Target, an unannotated Patulibacter protein or possibly one domain of it: MTQAFRFRLEPVRALSERRETEAQSALAAALADETAARARLADAEQESRAAVLGLGSCMRGGSVTGAQLRAQEAWIGRTAGRCESLALDVDRRVTESDARRGVLTEAARDHEVLERLRLKRAAEHRAEQARQEQEALDEIALGLHRRRSA

Starting design, a 94-residue minibinder: MKEIVELFKDYAEGNKEKAKEQLAILLYESVYKGGEDPEKYVEENKESIYEAFKSGLGSGYGPSEEIYKEFNELLDENPQDLKDLMEIKKELES

In silico complex, binder last:
């Protein structure tokens, strides 16, 4: 007679599975934010390079005014400042992504531990059922043997 | 720990199986918090683990002797659960 397998720590295994799923979603969101932050920095860096090249063109033109030079230098300053600000944002997003990856790693390990224990207990249950079935068959065979011998 | 208060409400409403499930959660958390020696952590902190469960249920309707007995039976009946969990964690960390 086969009895169904029941895992004593199933509520804990189910909780660990939910926590892993939540950690996966949090990491995915953090990685998307990091990618967006890196794209914004790349755009700002291109604008800063263009600003520097613009100053060079202005100076080679041979008739730049003091006002034009000051305007170009201010633009270079503003674009450089934007790069610095966005680089800090990328660093912050990388720190958040790293934290979320650590959380996922721990959540995944917890779920794997409990899943492996569940599988171990299921295998023990199957072995015990097989042992009981063999004992029942042996008793039947012994009873049949005695009846034939009688 | 806020979940323990809800668990006691379920017990008070006659849902003892939920109380046993929460005790299983506390057992696993003892493994997690115990680090490299969960058996030592549980043995040294058994009363504090039980008191944390009792404190979550609070309020003059603390766990009955029956719940206390069931908690101790869970920890004592299946010491191999702690050992097997620790072994599996170590295998995964290798």
């Amino acid at each position: 007679m086969t009895q169904a397998f029941r895992f004593r720590l199933e509520p804990v295994r189910a909780l660990s599975e939910r926590r892993e799923t939540e950690a996966q979603s949090a990491l995915a969101a953090a990685l998307a934010d990091e990618t967006a932050a890196r794209a914004r920095l790349a755009d700002a860096e291109q604008e800063s390079r263009a600003a520097v090249l613009g100053l060079g063109s202005c100076m080679r033109g041979g008739s730049v005014t003091g006002a034009q030079l000051r305007a170009q230098e201010a633009w270079i300053g503003r674009t450089a400042g934007r790069c610095e600000s966005l680089a800090l944002d990328v660093d912050r997003r990388v720190t958040e992504s790293d934290a979320r990856r650590g959380v996922l790693t721990e959540a995944a390990r917890d779920h794997e531990v409990l899943e492996r224990l569940r599988l171990k207990r299921a295998a023990e249950h199957r072995a015990e059922q097989a042992r009981q079935e063999q004992e029942a068959l042996d008793e039947i065979a012994l009873g049949l043997h005695r009846r034939r011998s009688a | 720990m806020k979940e323990i208060v809800e668990l006691f409400k379920d017990y008070a409403e006659g849902n003892k199986e939920k109380a046993k499930e929460q005790l299983a959660i506390l057992l696993y958390e003892s493994v997690y918090k115990g680090g490299e020696d969960p058996e030592k952590y549980v043995e040294e902190n058994k009363e504090s683990i039980y008191e944390a469960f009792k404190s979550g249920l609070g309020s003059g309707y603390g766990p009955s002797e029956e719940i206390y007995k069931e908690f101790n039976e869970l920890l004592d009946e299946n010491p191999q659960d702690l050992k097997d969990l620790m072994e599996i964690k170590k295998e995964l960390e290798s």

The site was largely helical, with the target's Val12, Val113, Leu114 and Leu117 offering a nonpolar surface among charged residues such as Arg8, Asp110, Arg116 and Arg121. The binder met it with its first and third helices. All structures and binding effects described here were predicted by computer, and none was measured.

## Round 1: positions 28 and 81

Arginine in place of Tyr28, together with asparagine in place of Asp81, weakened predicted binding. Tyr28 had rested against the target's Val12 and Leu114 and hydrogen-bonded to Asp110, while Asp81 had formed salt bridges with Arg8 and Arg121. The variant had no reliable pose. Putting a charge beside nonpolar residues or removing one between arginines could each have hurt, and the starting design remained the working design.

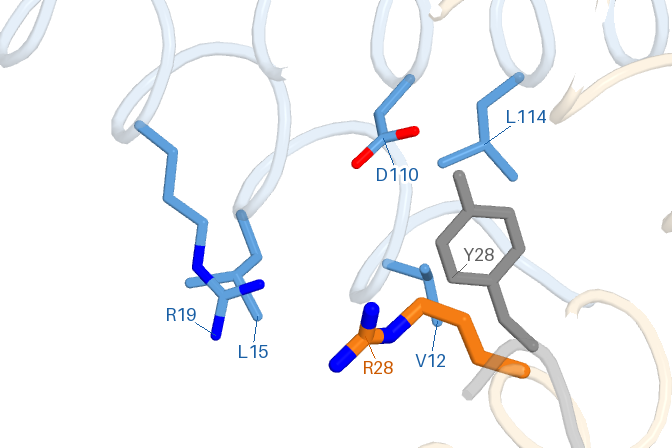
Arginine in place of Tyr28, laid onto the earlier pose near Val12, Asp110 and Leu114, with the old side chain gray, the new one orange and target residues blue. Here and below, any dashes link polar atoms that lie close in one sampled model; some don't hold up in repeat predictions, and the text doesn't count them.

## Round 2: positions 89 and 91

Predicted binding was weaker with tyrosine in place of Lys89 and aspartate in place of Glu91. The lysine had touched the target's Val113, and the glutamate had paired with Arg116. A bulky ring or a shorter acid might fit less well, but the placement was too uncertain to tell. Neither was kept.

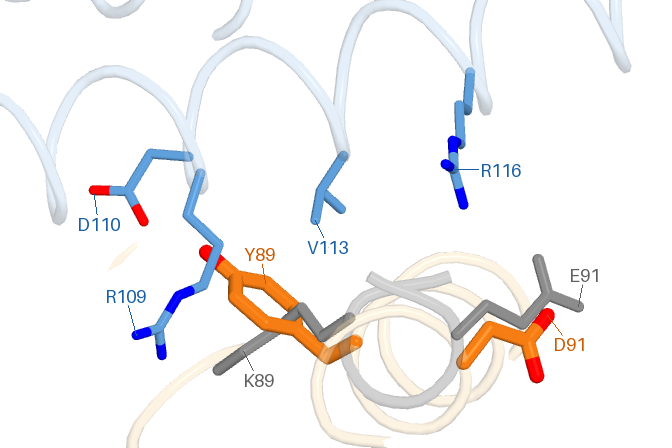
Tyrosine in place of Lys89 and aspartate in place of Glu91, with the target's Val113 and Arg116.

## Round 3: positions 28 and 31

Phenylalanine in place of Tyr28 and isoleucine in place of Val31 gave stronger predicted binding. Without its hydroxyl, the ring lost the hydrogen bond to the target's Asp110 but lay against that residue, Val12 and Leu114. Position 31 made no lasting target contact before or after. Elsewhere, the binder's Glu77 and Asp84 gained salt bridges to Arg8 and Lys120, respectively. Neither mutation could be credited alone, and both entered the working design.

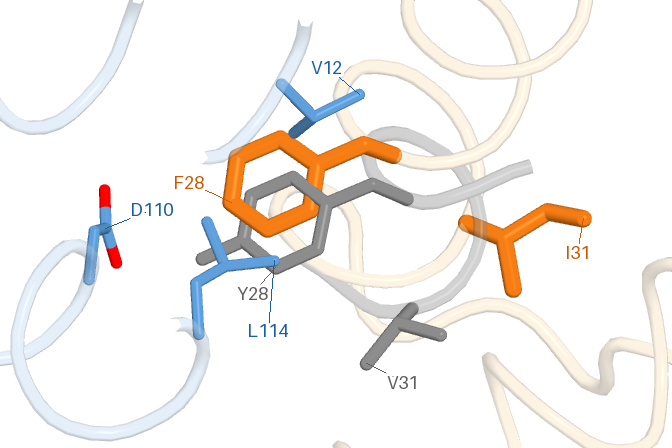
Phenylalanine in place of Tyr28 and isoleucine in place of Val31, with the target's Val12, Asp110 and Leu114.

## Round 4: position 11

With glutamine in place of the binder's Tyr11, predicted binding became stronger. Neither side chain steadily touched the target, so direct contacts did not explain the gain. A new backbone hydrogen bond between the binder's Glu77 and the target's Arg8 suggested a subtle shift in seating. Gln11 was carried forward.

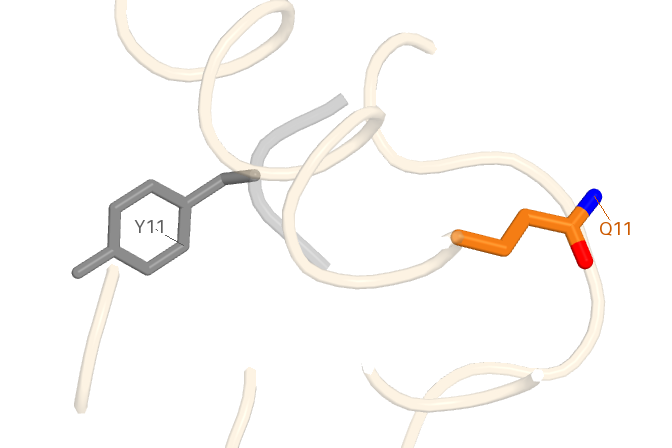
Glutamine in place of Tyr11, with the old binder laid onto the new pose and no target residue near enough to draw.

## Round 5: position 77

Leucine in place of Glu77 made predicted binding weaker. It retained the packing and backbone hydrogen bond with the target's Arg8 but could not form the salt bridge. The binder's Lys33 also stopped packing against Asp110. The charge pair seemed useful in this particular design, and Glu77 stayed.

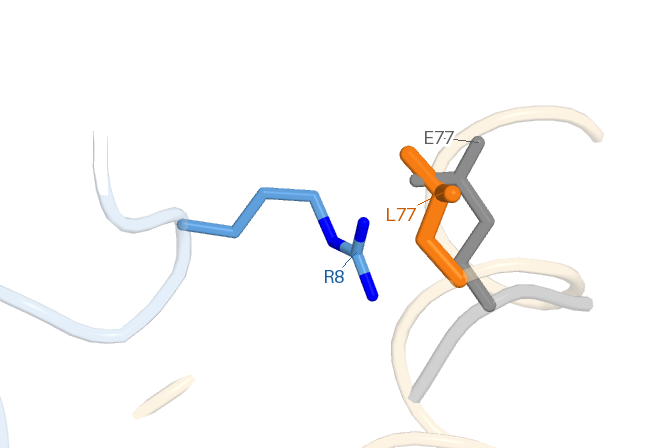
Leucine in place of Glu77 beside the target's Arg8.

## Round 6: positions 21 and 78

Valine in place of Glu21, combined with glutamate in place of Asn78, left predicted binding far weaker. Glu21 had leaned on the target's Pro11, and Asn78 had only grazed Leu9. No dependable pose emerged, so the cause was unclear, though a charge near the nonpolar Leu9 was one candidate. Both were dropped.

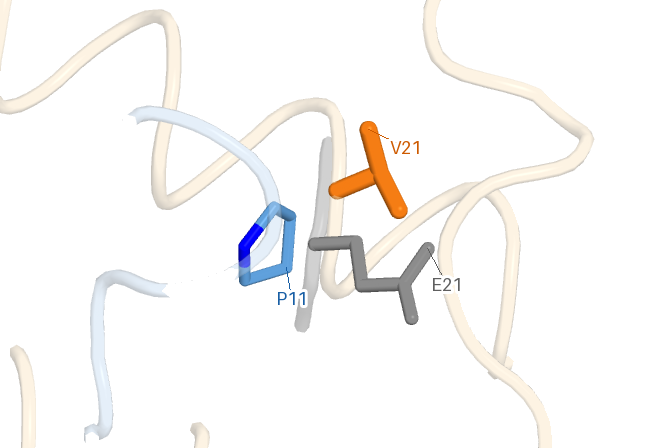
Valine in place of Glu21 beside the target's Pro11.

## Round 7: positions 60 and 93

Predicted binding was much weaker with asparagine in place of Gly60 and leucine in place of Glu93. The glutamate's salt bridge to the target's Arg109 gave way to a glancing contact, and the binder's Glu17 lost its bridge to Arg6. Position 60 stayed clear of the target, but loops often depend on glycine's flexibility, so either mutation could have been responsible. The working design was unchanged.

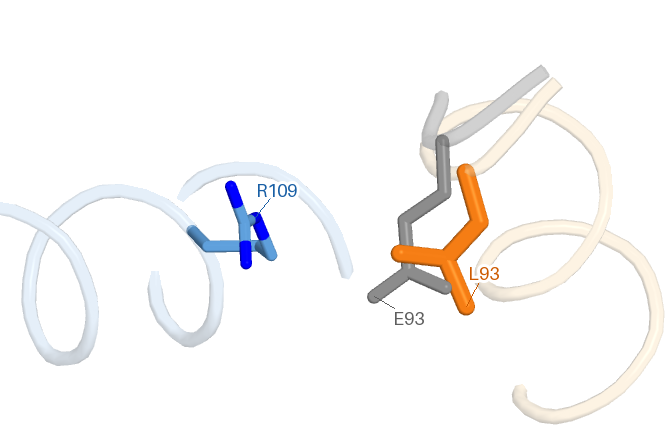
Leucine in place of Glu93 beside the target's Arg109.

## Round 8: positions 28 and 78

Tyrosine in place of Phe28 and leucine in place of Asn78 strengthened predicted binding. The restored tyrosine lay against the target's Val12 and Leu114 but no longer Asp110. Where asparagine had just brushed Leu9, leucine packed against both Arg8 and Leu9, and the binder's Leu74 and Leu85 joined in on Arg8 and Leu9, respectively.

This nonpolar cover over the target's loop may have outweighed losses elsewhere, including the Glu17 salt bridge and the Glu77 backbone hydrogen bond. Both mutations joined the working design.

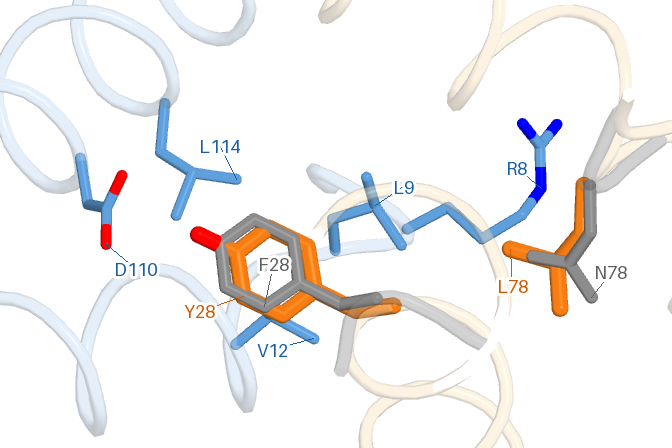
Tyrosine in place of Phe28 and leucine in place of Asn78, with the target's Arg8, Leu9, Val12 and Leu114.

## Round 9: position 84

Glutamate in place of Asp84 left predicted binding about the same. Both acids touched the target's Leu117 and paired with Lys120 and Arg121. The longer one also approached the like-charged Glu124, which may have offset a regained bridge from the binder's Glu17 to Arg6. Asp84 was retained.

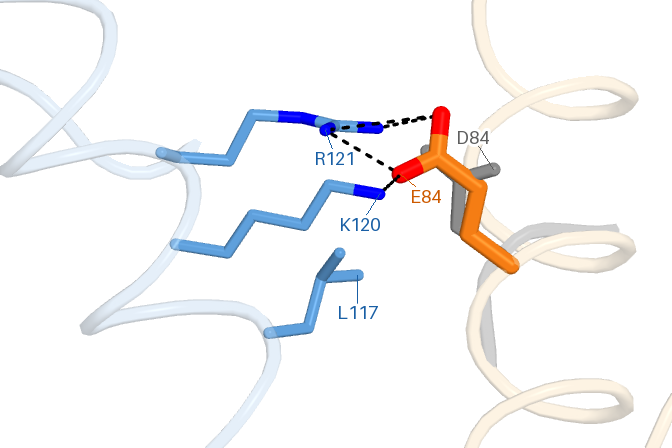
Glutamate in place of Asp84, with the target's Leu117, Lys120 and Arg121.

## Round 10: position 85

Glutamate in place of Leu85 produced far weaker predicted binding. Leucine had nestled among the target's Leu9, Val113, Leu114 and Leu117, whereas glutamate reached only Val113 and Leu114. The binder's Asp84 also lost touch with Leu117. Burying a charge in nonpolar surroundings is costly, which probably compounded the poorer fit. Leu85 stayed.

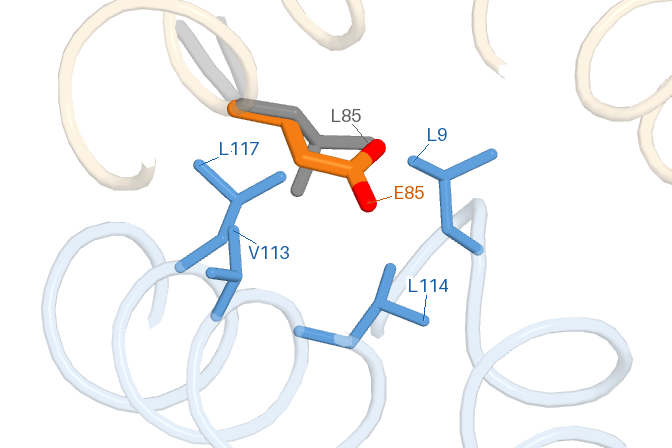
Glutamate in place of Leu85 among the target's Leu9, Val113, Leu114 and Leu117.

## Round 11: positions 28 and 77

Predicted binding hardly moved with phenylalanine in place of Tyr28 and leucine in place of Glu77. The ring added contact with the target's Asp110, while Leu77 packed against Arg8 without a salt bridge. The binder's Ile25 gained Val12, and Leu78 lost Leu9. Unlike in round 5, losing the acid brought no net penalty, so its value apparently depended on context. Neither mutation was adopted.

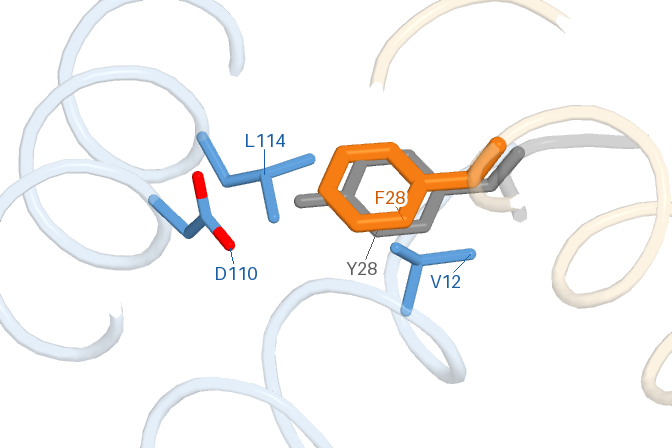
Phenylalanine in place of Tyr28, with the target's Val12, Asp110 and Leu114.

## Round 12: positions 85 and 93

With phenylalanine in place of Leu85 and aspartate in place of Glu93, predicted binding was much weaker. Asp93 preserved the bridge to the target's Arg109, but Phe85 lost Leu9 and Leu117, just as glutamate had. New hydrogen bonds from the binder's Tyr28 and Tyr32 to Asp110 did not compensate. Poor fit of the ring was the likelier cause, although it was not tested alone. Both were discarded.

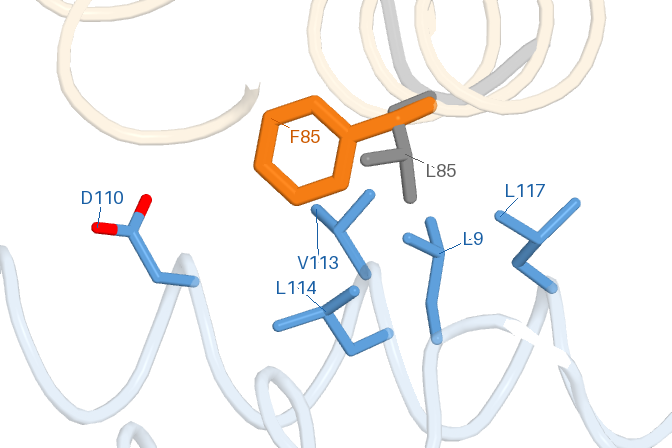
Phenylalanine in place of Leu85 near the target's Leu9, Val113, Leu114 and Leu117.

## Round 13: position 28

On its own, phenylalanine in place of Tyr28 made no appreciable difference to predicted binding. Either ring covered the target's Val12 and Leu114, and phenylalanine also touched Asp110. The hydroxyl thus seemed dispensable, which pointed to Leu78 as the source of the gain in round 8. The working design kept tyrosine.

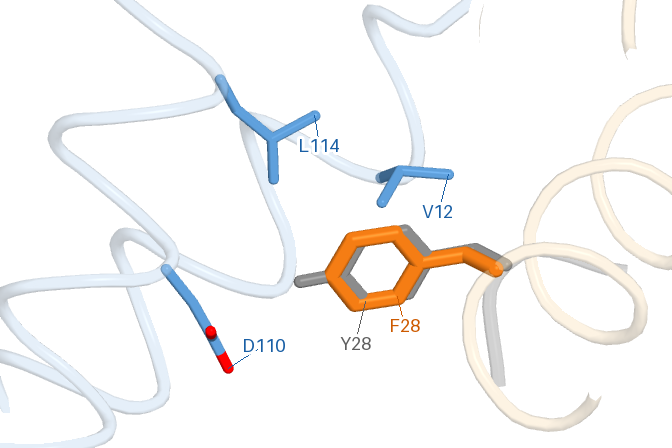
Phenylalanine in place of Tyr28 beside the target's Val12, Asp110 and Leu114.

## Round 14: positions 28 and 46

Phenylalanine in place of both Tyr28 and Lys46 left predicted binding essentially unchanged. Phe28 made the same contacts as before, and position 46, on the second helix, had no stable target contact with either side chain. Added contacts from the binder's Glu17 to Arg6 and Lys89 to Arg109 brought no evident benefit, and the pair was set aside.

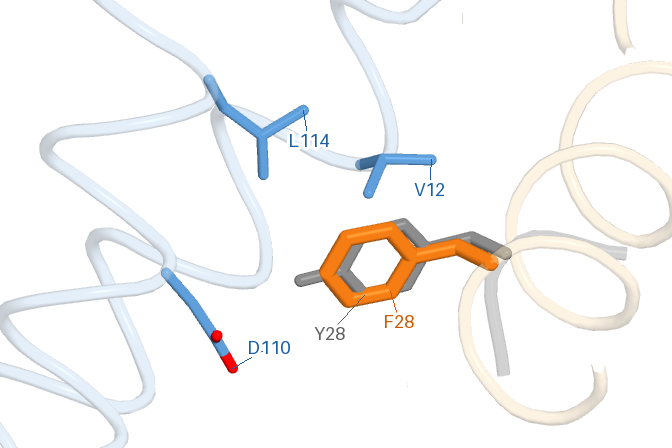
Phenylalanine in place of Tyr28 near the target's Val12, Asp110 and Leu114.

## Round 15: positions 80 and 84

Predicted binding held steady with lysine in place of Gln80 and alanine in place of Asp84. Position 80 only skimmed the target's Arg121 either way. Alanine still touched Leu117 but gave up the bridges to Lys120 and Arg121, and several contacts with Arg8 and Leu9 also lapsed. Those bridges may have been worth little, as is common for charge pairs exposed to water. Neither mutation was kept.

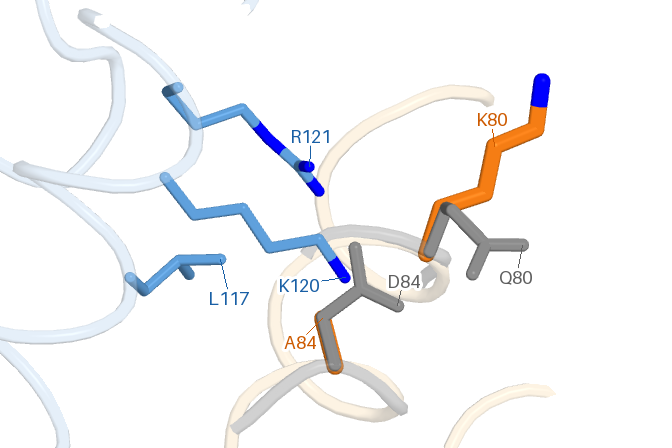
Alanine in place of Asp84 and lysine in place of Gln80, with the target's Leu117, Lys120 and Arg121.

## Round 16: positions 25 and 77

Leucine in place of Ile25 and aspartate in place of Glu77 yielded similar predicted binding. Leu25 added the target's Val12 to the existing contact with Leu15, and the shorter acid still packed and paired with Arg8. Both mutations preserved the local chemistry, and the working design stood.

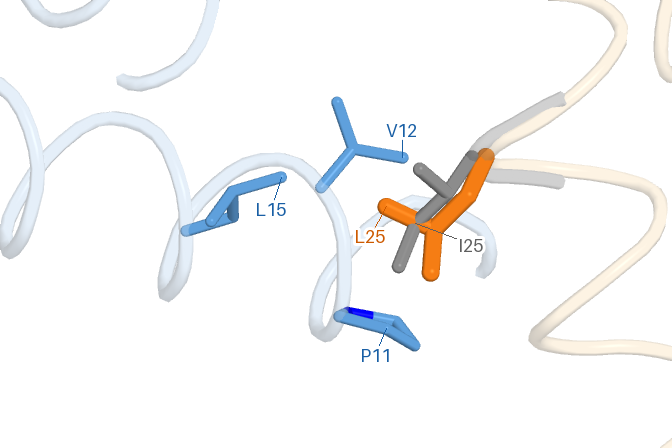
Leucine in place of Ile25, with the target's Pro11, Val12 and Leu15.

## What the predictions favored

The best design came from round 8: MKEIVELFKDQAEGNKEKAKEQLAILLYESIYKGGEDPEKYVEENKESIYEAFKSGLGSGYGPSEEIYKEFNELLDELPQDLKDLMEIKKELES

It differed from the start by Gln11, Ile31 and Leu78, and had far stronger predicted binding and a confidently modelled interface.

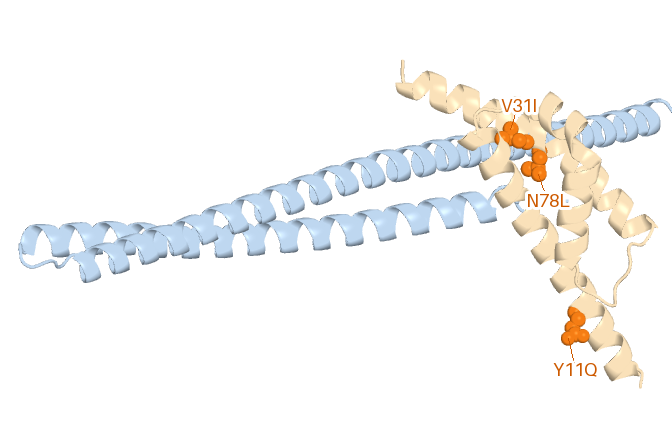
The final complex, with the target pale blue, the binder pale orange and side chains differing from the start as orange spheres.

The predictions favored a nonpolar center: leucine at binder position 85 among the target's Leu9, Val113, Leu114 and Leu117, leucine at 78 against Arg8 and Leu9, and either tyrosine or phenylalanine at 28 over Val12 and Leu114. The binder's Ile88 and Leu92 extended this surface but were never varied. Gln11 helped without a steady contact, and the contribution of Ile31 was not isolated.

Around that center, the favored design placed acids opposite basic target residues, with Asp81 facing Arg8 and Arg121 and Glu93 facing Arg109, though neither was tested alone. The acid at 84 appeared optional, and the one at 77 mattered only in some settings. The clearest thing to avoid was glutamate at 85. With less certainty, since each came with a second mutation, the predictions also disfavored phenylalanine at 85, arginine at 28 and glutamate at 78.